# Side-chain changes in an antibody Fv designed against UPF0235 protein OQ273_21240

The target was UPF0235 protein OQ273_21240 from Hoeflea prorocentri.

Target sequence: MVLNVRLTPGASVDDLPGIESGADGRSYLKARVRSVAEKGKANMALITLLSKRTGLAKSSIHIRSGGKSRLKTVFLACAAGRMKDILARLENRS

Starting Fv, with heavy (HC) and light (LC) chains each numbered sequentially: VH: EVKLVESGGGLVQPGGSRKLSCAASGFTLSDYYMAWVRQAPGKGPEWVAFILGRLGVKYYADTVTGRFTISRENAKNTLYLEMSSLRSEDTAMYYCARGLSPSIYDAFGAYWGQGTSVTVSS VL: DVVMTQTPLSLPVSLGDQASISCRSSQSLLNSNGYNYLHWYLQKPGQSPKLLIYKASNRFSGVPDRFSGSGSGTDFTLKISRVEAEDLGVYFCSQDLNVPQTFGGGTKLEIK

Predicted structure:
């Protein structure tokens, strides 16, 4: 599965506060991480946050594009046919 | 009334490109599971790609990965399938499909359009 | 991939007969929420597939009560209690629990 994420590094929290529409007409999962945008630290924090939210192993979560950009394309390798449950967890805000 | 209208098909040579459109009415496209499903002559349907809900999470069948791109334009309530590097085995009727409800725990293919035909032939 | 196997491939009937179509999946379609993610479709000649039964046993809106679905896990059955001319066509089962979503090969219901 392919997911668009807007990442805010250096935030006061690690969370997924919701979904926003971008100027390009795409929808983005907003992500905030305490980690700074330095030596891939923010990207690693994003993978950890998504792993915790979805229950997927970190090795199943890959940032496919936007490495230094705040706008990320993230690939989720779905394990064992759990597509519906993983999508439900991603769309829950709290 | 839920309505889905596909367009953009036709005859194309191998290696060519096509962009299919699905105009949706009677519902907000971005709230639902939306998919492209194809059916080759004399065969069963095959799910090609989907885009889900507000997040726009995308999935592609292995047979089309890297060649096809699903997208939507929410302002126009329209779903797209961009196809490139077309092969003879991509010859099929292409349908746009919507889920039963906004819930991902309901059936994904409840409403279908009439389809648009793509023929890949020299 | 989850393989969906339908039997029979062709089912000749007389109008008014009972018809029964089997669908078997290579993996369980029973989710932890208690539902089976198995759906049935009818495709009439020249038309797109139409949803008949969703989640194994629920009739879609406008589907006559002569259609019924049953089964759980890997074995599912669609029954038509009294076949009418409008019921003729190709029936497909489908699963959408697992990625990729898959369809059976179809069962053609036709007049003897």
């Amino acid at each position: 599965m392919v997911l668009n994420v807007r990442l805010t590094p250096g935030a006061s929290v690690d969370d997924l506060p919701g979904i926003e529409s971008g100027a390009d007409g795409r929808s983005y999962l907003k992500a905030r991480v305490r980690s700074v945008a330095e030596k891939g630290k923010a990207n690693m924090a994003l993978i950890t946050l998504l792993s915790k939210r979805t229950g997927l192993a970190k090795s199943s979560i890959h940032i496919r594009s936007g490495g230094k950009s705040r706008l990320k394309t993230v690939f989720l390798a779905c394990a064992a046919g759990r597509m519906k449950d993983i999508l439900a967890r991603l769309e829950n805000r709290s | 009334e839920v309505k889905l209208v596909e367009s953009g098909g036709g005859l194309v040579q191998p290696g060519g490109s096509r962009k299919l459109s699905c105009a949706a009415s009677g519902f907000t496209l971005s709230d639902y599971y939306m998919a492209w499903v194809r059916q080759a002559p004399g065969k069963g349907p095959e799910w090609v790609a989907f885009i889900l809900g507000r997040l726009g999470v995308k999935y592609y069948a292995d047979t089309v990965t890297g060649r096809f791109t699903i997208s939507r334009e929410n302002a126009k309530n329209t779903l797209y399938l961009e196809m490139s590097s077309l092969r003879s085995e991509d010859t099929a009727m292409y349908y746009c499909a919507r889920g039963l409800s906004p819930s991902i725990y309901d059936a994904f293919g409840a409403y279908w359009g009439q389809g648009t035909s793509v023929t890949v032939s020299s | 991939d989850v393989v969906m196997t339908q039997t029979p491939l062709s089912l000749p009937v007389s109008l008014g007969d009972q018809a029964s179509i089997s669908c078997r999946s290579s993996q369980s379609l029973l989710n932890s929420n208690g539902y089976n993610y198995l759906h049935w479709y009818l495709q009439k000649p020249g038309q797109s597939p139409k949803l008949l039964i969703y989640k194994a046993s629920n009739r879609f809106s406008g589907v006559p009560d002569r259609f019924s679905g049953s089964g759980s896990g890997t074995d599912f059955t669609l029954k038509i209690s009294r076949v009418e001319a409008e019921d003729l066509g190709v029936y497909f089962c489908s699963q959408d629990l697992n990625v990729p979503q898959t369809f059976g090969g179809g069962t053609k219901l036709e007049i003897k």

All structures and outcomes described here were predicted by a model, and none was tested experimentally.

## Step 1: HC K58->Y

HC K58->Y left the binder's predicted hold on the target tighter than in the starting design. The lysine, in CDR-H2, had made no lasting contact. The tyrosine lay against V2 in a target strand and formed a backbone-to-backbone hydrogen bond with it, although HC F108 lost contact with target K84. An aromatic ring probably suited the nonpolar valine better than a flexible, charged side chain. This variant became the working design.

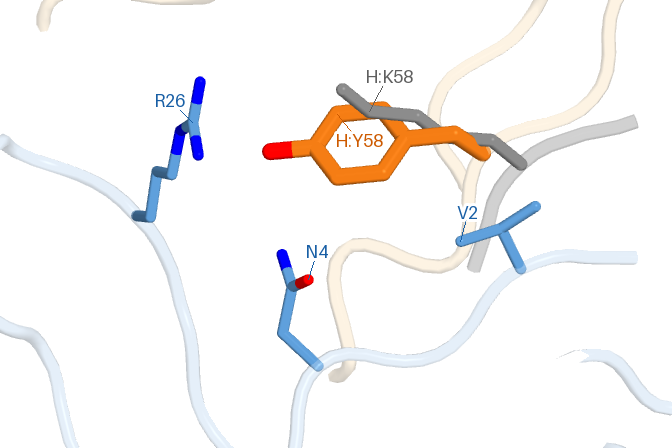
HC K58->Y beside target V2, N4 and R26, with the old side chain gray, the new one orange and target residues blue. The close-ups each come from a single predicted structure, whose polar contacts are dashed; a bond that most other predictions lack is treated as absent in the text.

## Step 2: HC G56->A

Where HC G56->A was made, predicted affinity was essentially preserved. The CDR-H2 glycine had only grazed target S27, whereas alanine rested on S27 and Y28 and hydrogen-bonded through its backbone to that of target N4. These gains may have been offset, since HC R54 lost its hydrogen bond to target S27 and HC L55 left target I19 and L29. The change was not kept.

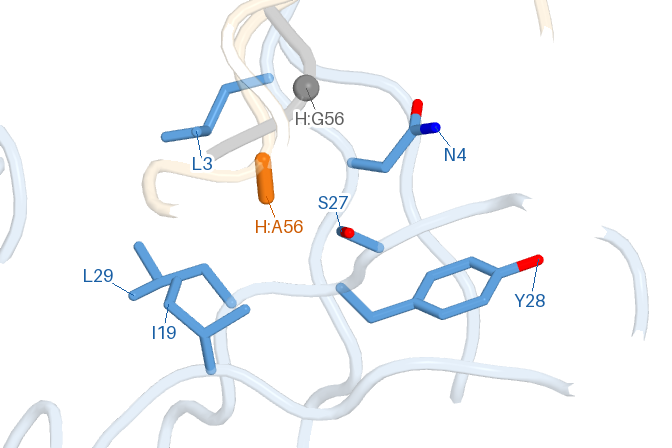
HC G56->A with target L3, N4, I19, S27, Y28 and L29.

## Step 3: LC Y37->R

LC Y37->R, placed in the working design, shifted modelled binding very unfavorably. The CDR-L1 tyrosine had lain against target K84. Arginine would bring a positive charge near that lysine, but the variant could not be positioned reliably, so repulsion remained conjecture. The tyrosine stayed.

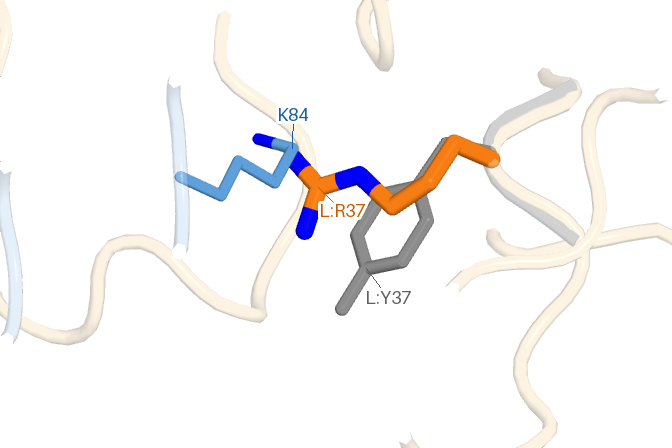
LC Y37->R near target K84, with the variant overlaid on the earlier design's pose.

## Step 4: HC I104->P

HC I104->P tightened the computed hold relative to the working design. In CDR-H3, proline kept the isoleucine's backbone hydrogen bond to target K84 and its contacts with L87 and A88 on the same helix, while giving up packing against K84. Elsewhere, HC D106 gained a backbone hydrogen bond to target K84, HC Y105 settled against target D85, and HC F50 reached target M1. The proline ring may have stiffened the loop in a shape that fitted the helix. The change was carried forward.

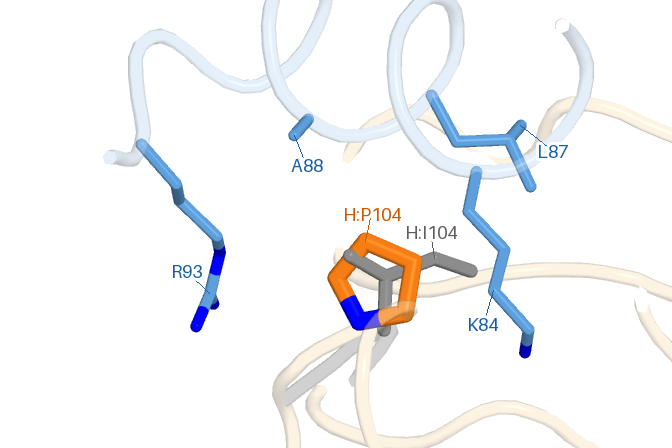
HC I104->P with target K84, L87, A88 and R93.

## Step 5: HC F50->Y

With HC F50->Y, expected affinity stayed about the same. The CDR-H2 phenylalanine had touched target M1, while the more polar tyrosine found no stable partner. HC Y33 newly met target L87 and hydrogen-bonded to E91, perhaps compensating. The working design kept phenylalanine.

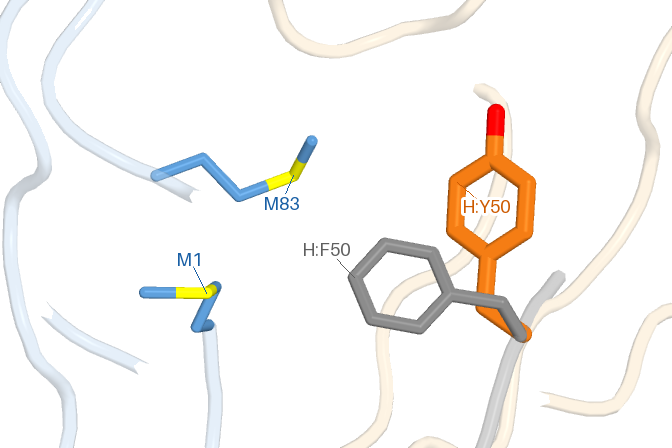
HC F50->Y with target M1 and M83.

## Step 6: HC F108->E

Introducing HC F108->E shifted predicted binding unfavorably. The CDR-H3 phenylalanine had rested on target M83; glutamate instead lay against K84 and formed a salt bridge with it. Meanwhile, HC P104 lost target L87 and A88, and HC F50 lost target M1. The charge pair apparently did not repay the lost nonpolar contact, and the change was dropped.

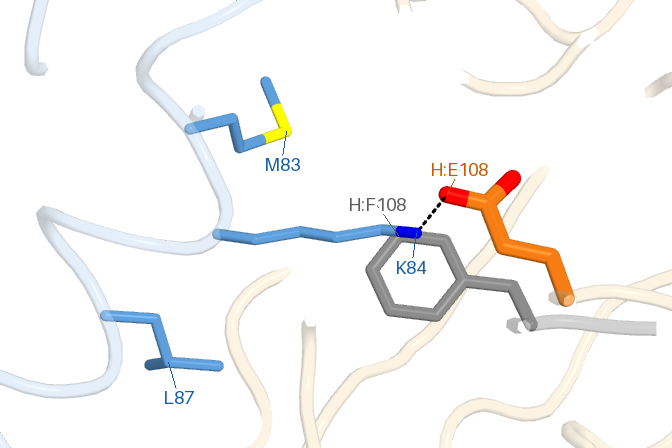
HC F108->E with target M83, K84 and L87.

## Step 7: HC Y105->N

HC Y105->N left the modelled hold looser than that of the working design. This CDR-H3 tyrosine had spread across target K84, D85, A88 and S94 and hydrogen-bonded to D85. Asparagine merely brushed K84 and A88. Although able to form hydrogen bonds, it was probably too short to cover the helix surface, and it was not adopted.

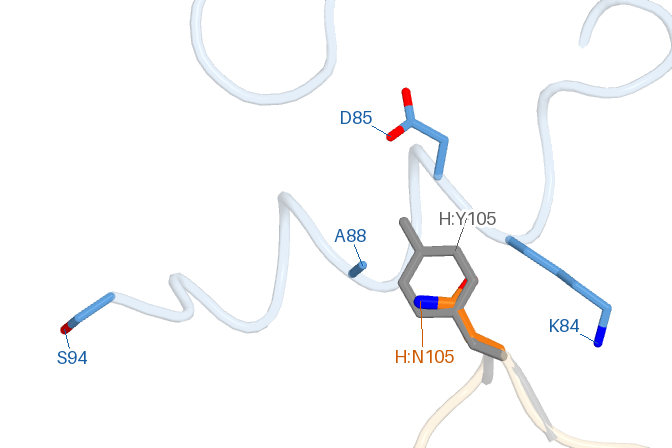
HC Y105->N with target K84, D85, A88 and S94.

## Step 8: HC L52->Y, HC L55->V and HC G56->A

Where HC L52->Y, HC L55->V and HC G56->A were made together in CDR-H2, predicted affinity climbed sharply. HC Y52 retained the leucine's contact with target L87 and extended to E91. The smaller HC V55 gave up target L29 but still nestled among L3, I19, L90 and E91, keeping the backbone hydrogen bond to E91. HC A56 only skimmed target V2 and S27. In addition, HC R54 gained a backbone hydrogen bond to target E91, and HC P104 closed against target K84.

A broader ring and a more compact aliphatic side chain may have seated the loop better between the target's strands and helix, but no single change could be credited. All three entered the working design.

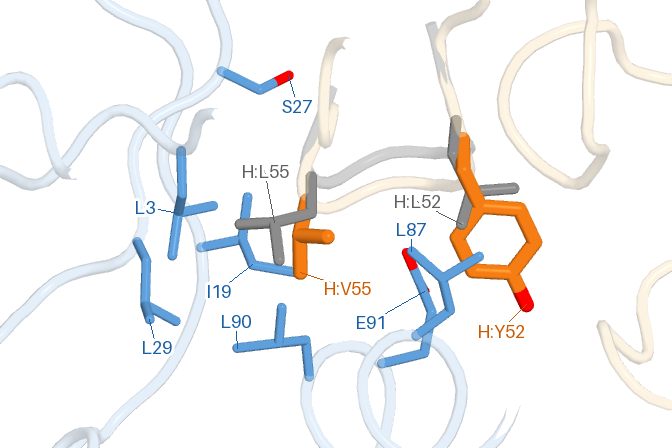
HC L55->V and HC L52->Y with target L3, I19, S27, L29, L87, L90 and E91.

## Step 9: HC F50->Y

HC F50->Y, placed in the updated working design, shifted computed binding very unfavorably. Phenylalanine now touched both target M1 and M83, and tyrosine held neither. HC Y52 also lost target E91, HC V55 lost target L3, and HC Y59 lost target M1. The hydroxyl seemed ill suited to the methionines both here and in step 5, but this time there was more to lose and no new contact from HC Y33. The change was rejected.

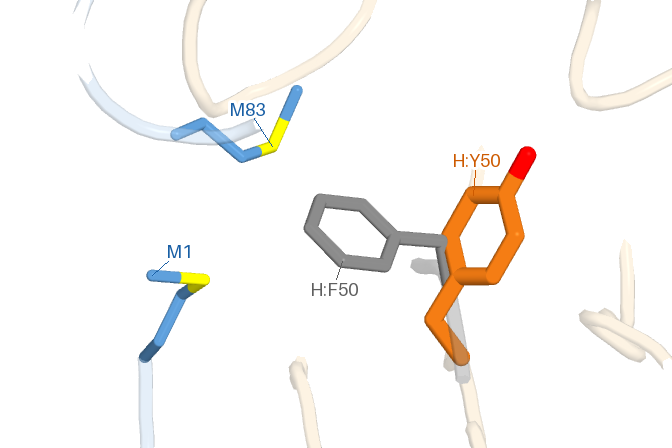
HC F50->Y beside target M1 and M83.

## Step 10: HC Y52->N, HC R54->K and HC Y58->R

Together, HC Y52->N, HC R54->K and HC Y58->R left the predicted hold far looser. Asparagine scarcely reached target L87 and E91, which the ring had covered. Lysine leaned on target E91 but lacked the arginine's backbone hydrogen bonds to S27 and E91. HC R58 preserved the interactions with target V2 and added a hydrogen bond to N4. The contacts thus pointed toward the first two changes, without isolating either. None was kept.

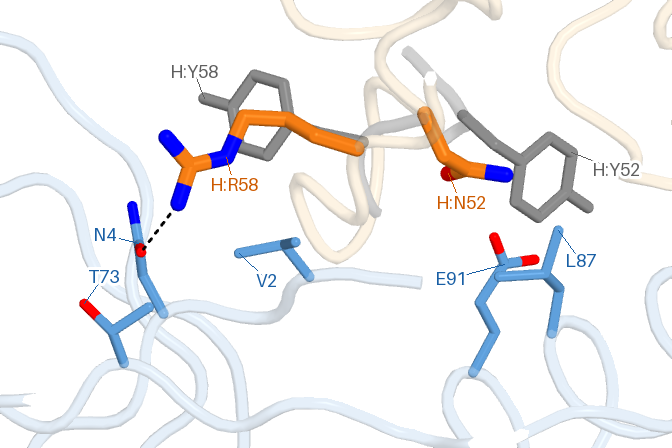
HC Y58->R and HC Y52->N with target V2, N4, T73, L87 and E91.

## Step 11: LC Y37->H

With LC Y37->H, modelled affinity fell steeply. Histidine still lay against target K84, so the local contacts did not explain the result. Farther away, HC A56 gained target N4, S27 and Y28, while HC F50, R54 and V55 lost interactions with target M1, E91 and L3, respectively. As with arginine, the tyrosine was retained.

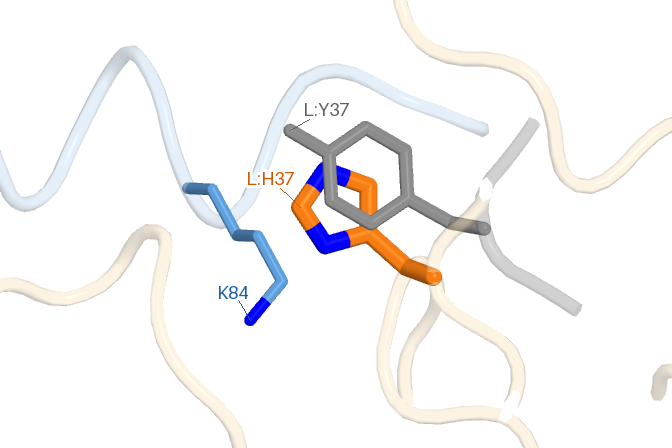
LC Y37->H beside target K84.

## Step 12: HC G53->S

HC G53->S, set into the working design, moved expected binding unfavorably. Neither residue made much contact: glycine grazed target E91, and serine I19 and S27. However, HC R54 and V55 lost their backbone hydrogen bonds to target E91, even as HC Y52 gained a hydrogen bond to it and HC A56 one to target N4. A side chain here may have altered a CDR-H2 bend that glycine adopts easily. Glycine stayed.

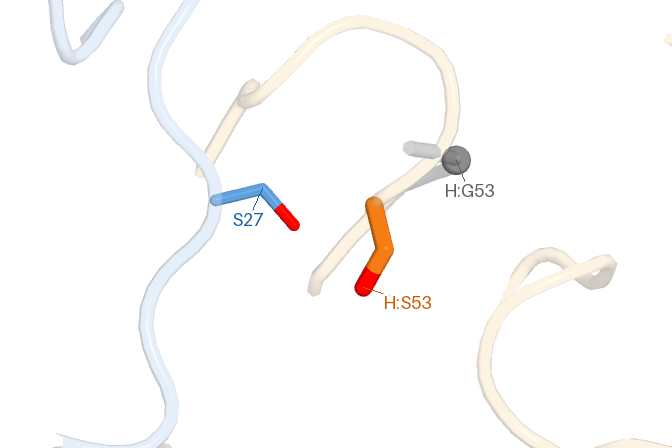
HC G53->S near target S27, with the old binder overlaid on the new pose.

## Step 13: HC Y105->A

HC Y105->A greatly loosened the computed hold. Trimming the side chain to a methyl group removed the hydrogen bond to target D85 and the cover over K84, D85 and A88, leaving only a glancing contact with K84. As in step 7, the helix appeared to need the tyrosine's reach. The change was discarded.

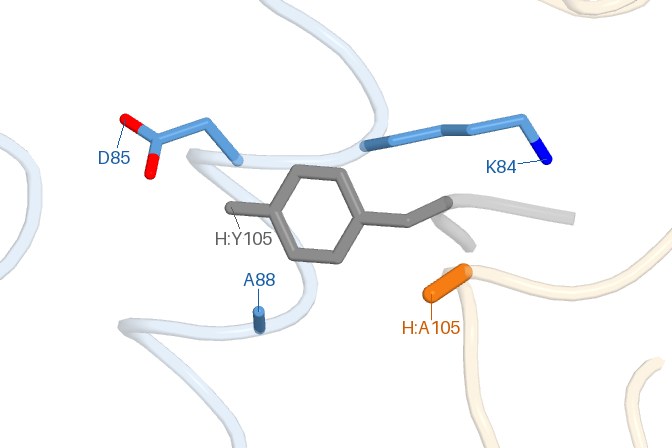
HC Y105->A with target K84, D85 and A88.

## Step 14: HC P104->I

Where HC P104->I restored the starting residue, predicted affinity dropped markedly. Isoleucine made the same contacts with target K84, L87 and A88, but HC Y105 no longer lay against target D85, and HC V55 lost target L3. This supported the inference that proline acted through loop shape, and it was kept.

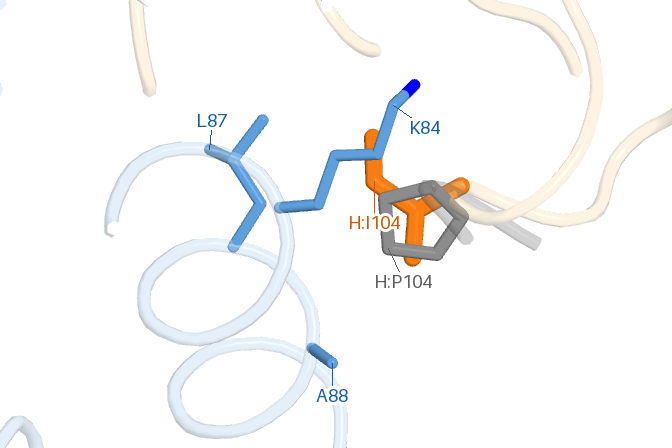
HC P104->I with target K84, L87 and A88.

## Step 15: HC F50->L, HC P104->L and LC L97->K

HC F50->L, HC P104->L and LC L97->K jointly shifted modelled binding very unfavorably. HC L50 lost both target M1 and M83. HC L104 kept the backbone hydrogen bond to target K84 but rested only on L87 and A88, and neighboring HC Y105 lost packing against target K84 and D85. In CDR-L3, the leucine had touched target G81, whereas lysine hovered at the edge of A80 and K84. Any of these losses could have contributed, and the set was dropped.

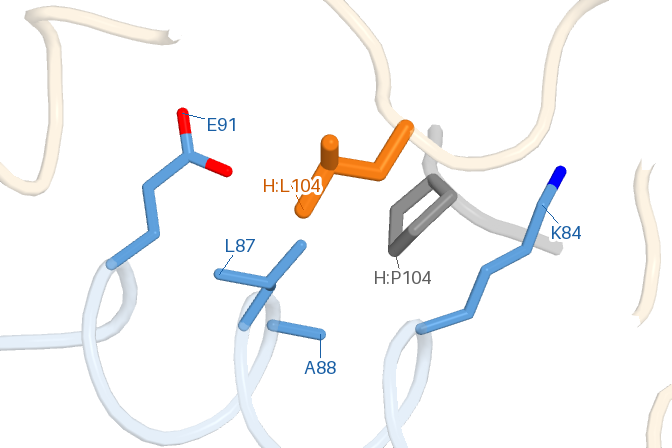
HC P104->L with target K84, L87, A88 and E91.

## Step 16: LC V99->L

LC V99->L left the predicted hold much as it was. The longer CDR-L3 side chain kept target M83 and also reached M1 and C78, while HC V55 lost target L3. This nonpolar patch seemed to accommodate extra bulk without rewarding it. Valine remained.

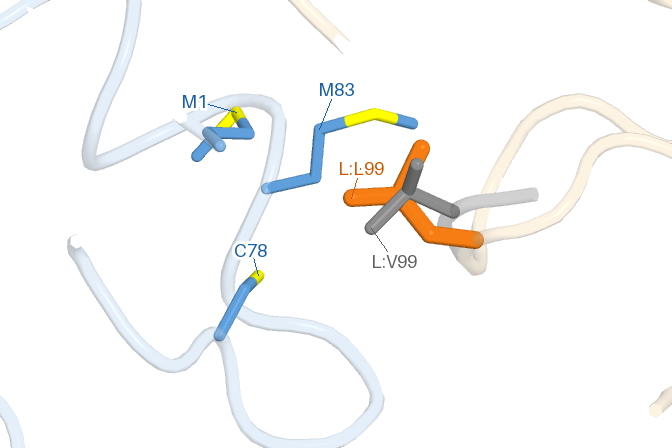
LC V99->L with target M1, C78 and M83.

## Step 17: HC S30->N, HC G53->V and LC V99->L

With HC S30->N, HC G53->V and LC V99->L combined, computed affinity declined. Neither serine nor asparagine engaged the target from CDR-H1, and LC L99 touched target M1 and M83. HC V53, like the serine tried there, only brushed target I19 and S27, and HC R54 again lost its hydrogen bond to target E91. Since the LC change alone had been neutral, replacing glycine was the likeliest cause, though unproven. None of the three was carried forward.

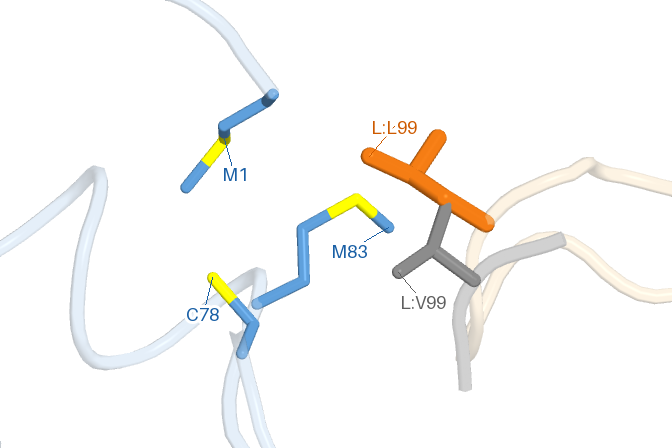
LC V99->L beside target M1, C78 and M83.

## Step 18: HC Y105->E

HC Y105->E left the expected hold far looser. Glutamate hardly reached target K84, formed no salt bridge with it, and lost the tyrosine's interactions with D85 and A88. Repulsion from target D85 was possible, but loss of the ring better explained why asparagine and alanine had also fared poorly. Tyrosine stayed.

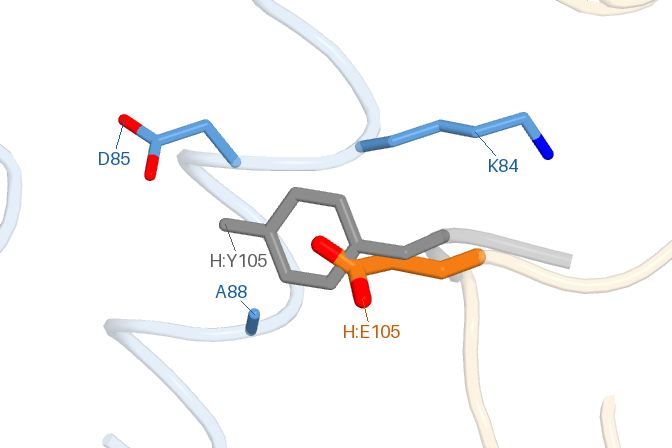
HC Y105->E with target K84, D85 and A88.

## The final design and the target's preferences

The best design was that of step 8, carrying HC L52->Y, L55->V, G56->A, K58->Y and I104->P. Its interface was modelled with confidence, and its predicted binding was far better than at the start.

Final sequences: VH: EVKLVESGGGLVQPGGSRKLSCAASGFTLSDYYMAWVRQAPGKGPEWVAFIYGRVAVYYYADTVTGRFTISRENAKNTLYLEMSSLRSEDTAMYYCARGLSPSPYDAFGAYWGQGTSVTVSS VL: DVVMTQTPLSLPVSLGDQASISCRSSQSLLNSNGYNYLHWYLQKPGQSPKLLIYKASNRFSGVPDRFSGSGSGTDFTLKISRVEAEDLGVYFCSQDLNVPQTFGGGTKLEIK

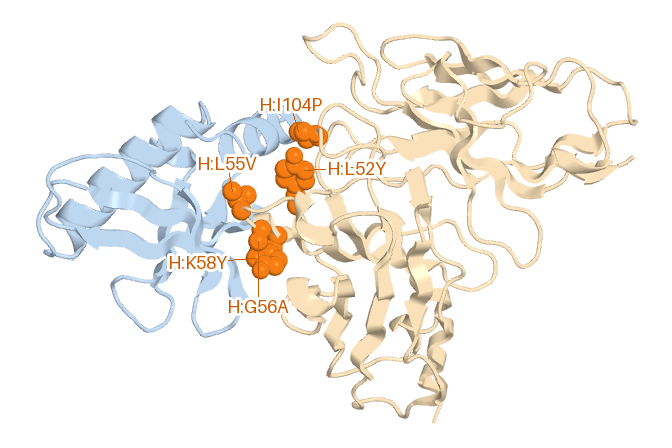
The final complex, with the target pale blue, the binder pale orange and side chains that differ from the start as orange spheres.

Along the target helix, the predictions favored proline at HC 104 and a tyrosine at HC 105 able to cover target K84, D85 and A88. Target K84 was also flanked by LC Y37, hydrogen-bonded by HC D106 and salt-bridged to LC D96. Target M1 and M83 were best served by nonpolar partners: phenylalanines at HC 50 and 108, and valine or leucine at LC 99.

In CDR-H2, the predictions favored tyrosine at HC 58 alongside target V2, and glycine at HC 53. They also favored the combination that placed HC Y52 over target L87 and E91 and compact HC V55 among target L3, I19 and L90, with HC A56 adjacent and backbone hydrogen bonds anchoring the loop to target E91.

They disfavored small or acidic residues at HC 105, arginine or histidine at LC 37, isoleucine at HC 104, a side chain at HC 53 and, in the final setting, a hydroxyl at HC 50. Even a new salt bridge from HC 108 was predicted to be a poor trade when it came at the expense of nonpolar contact.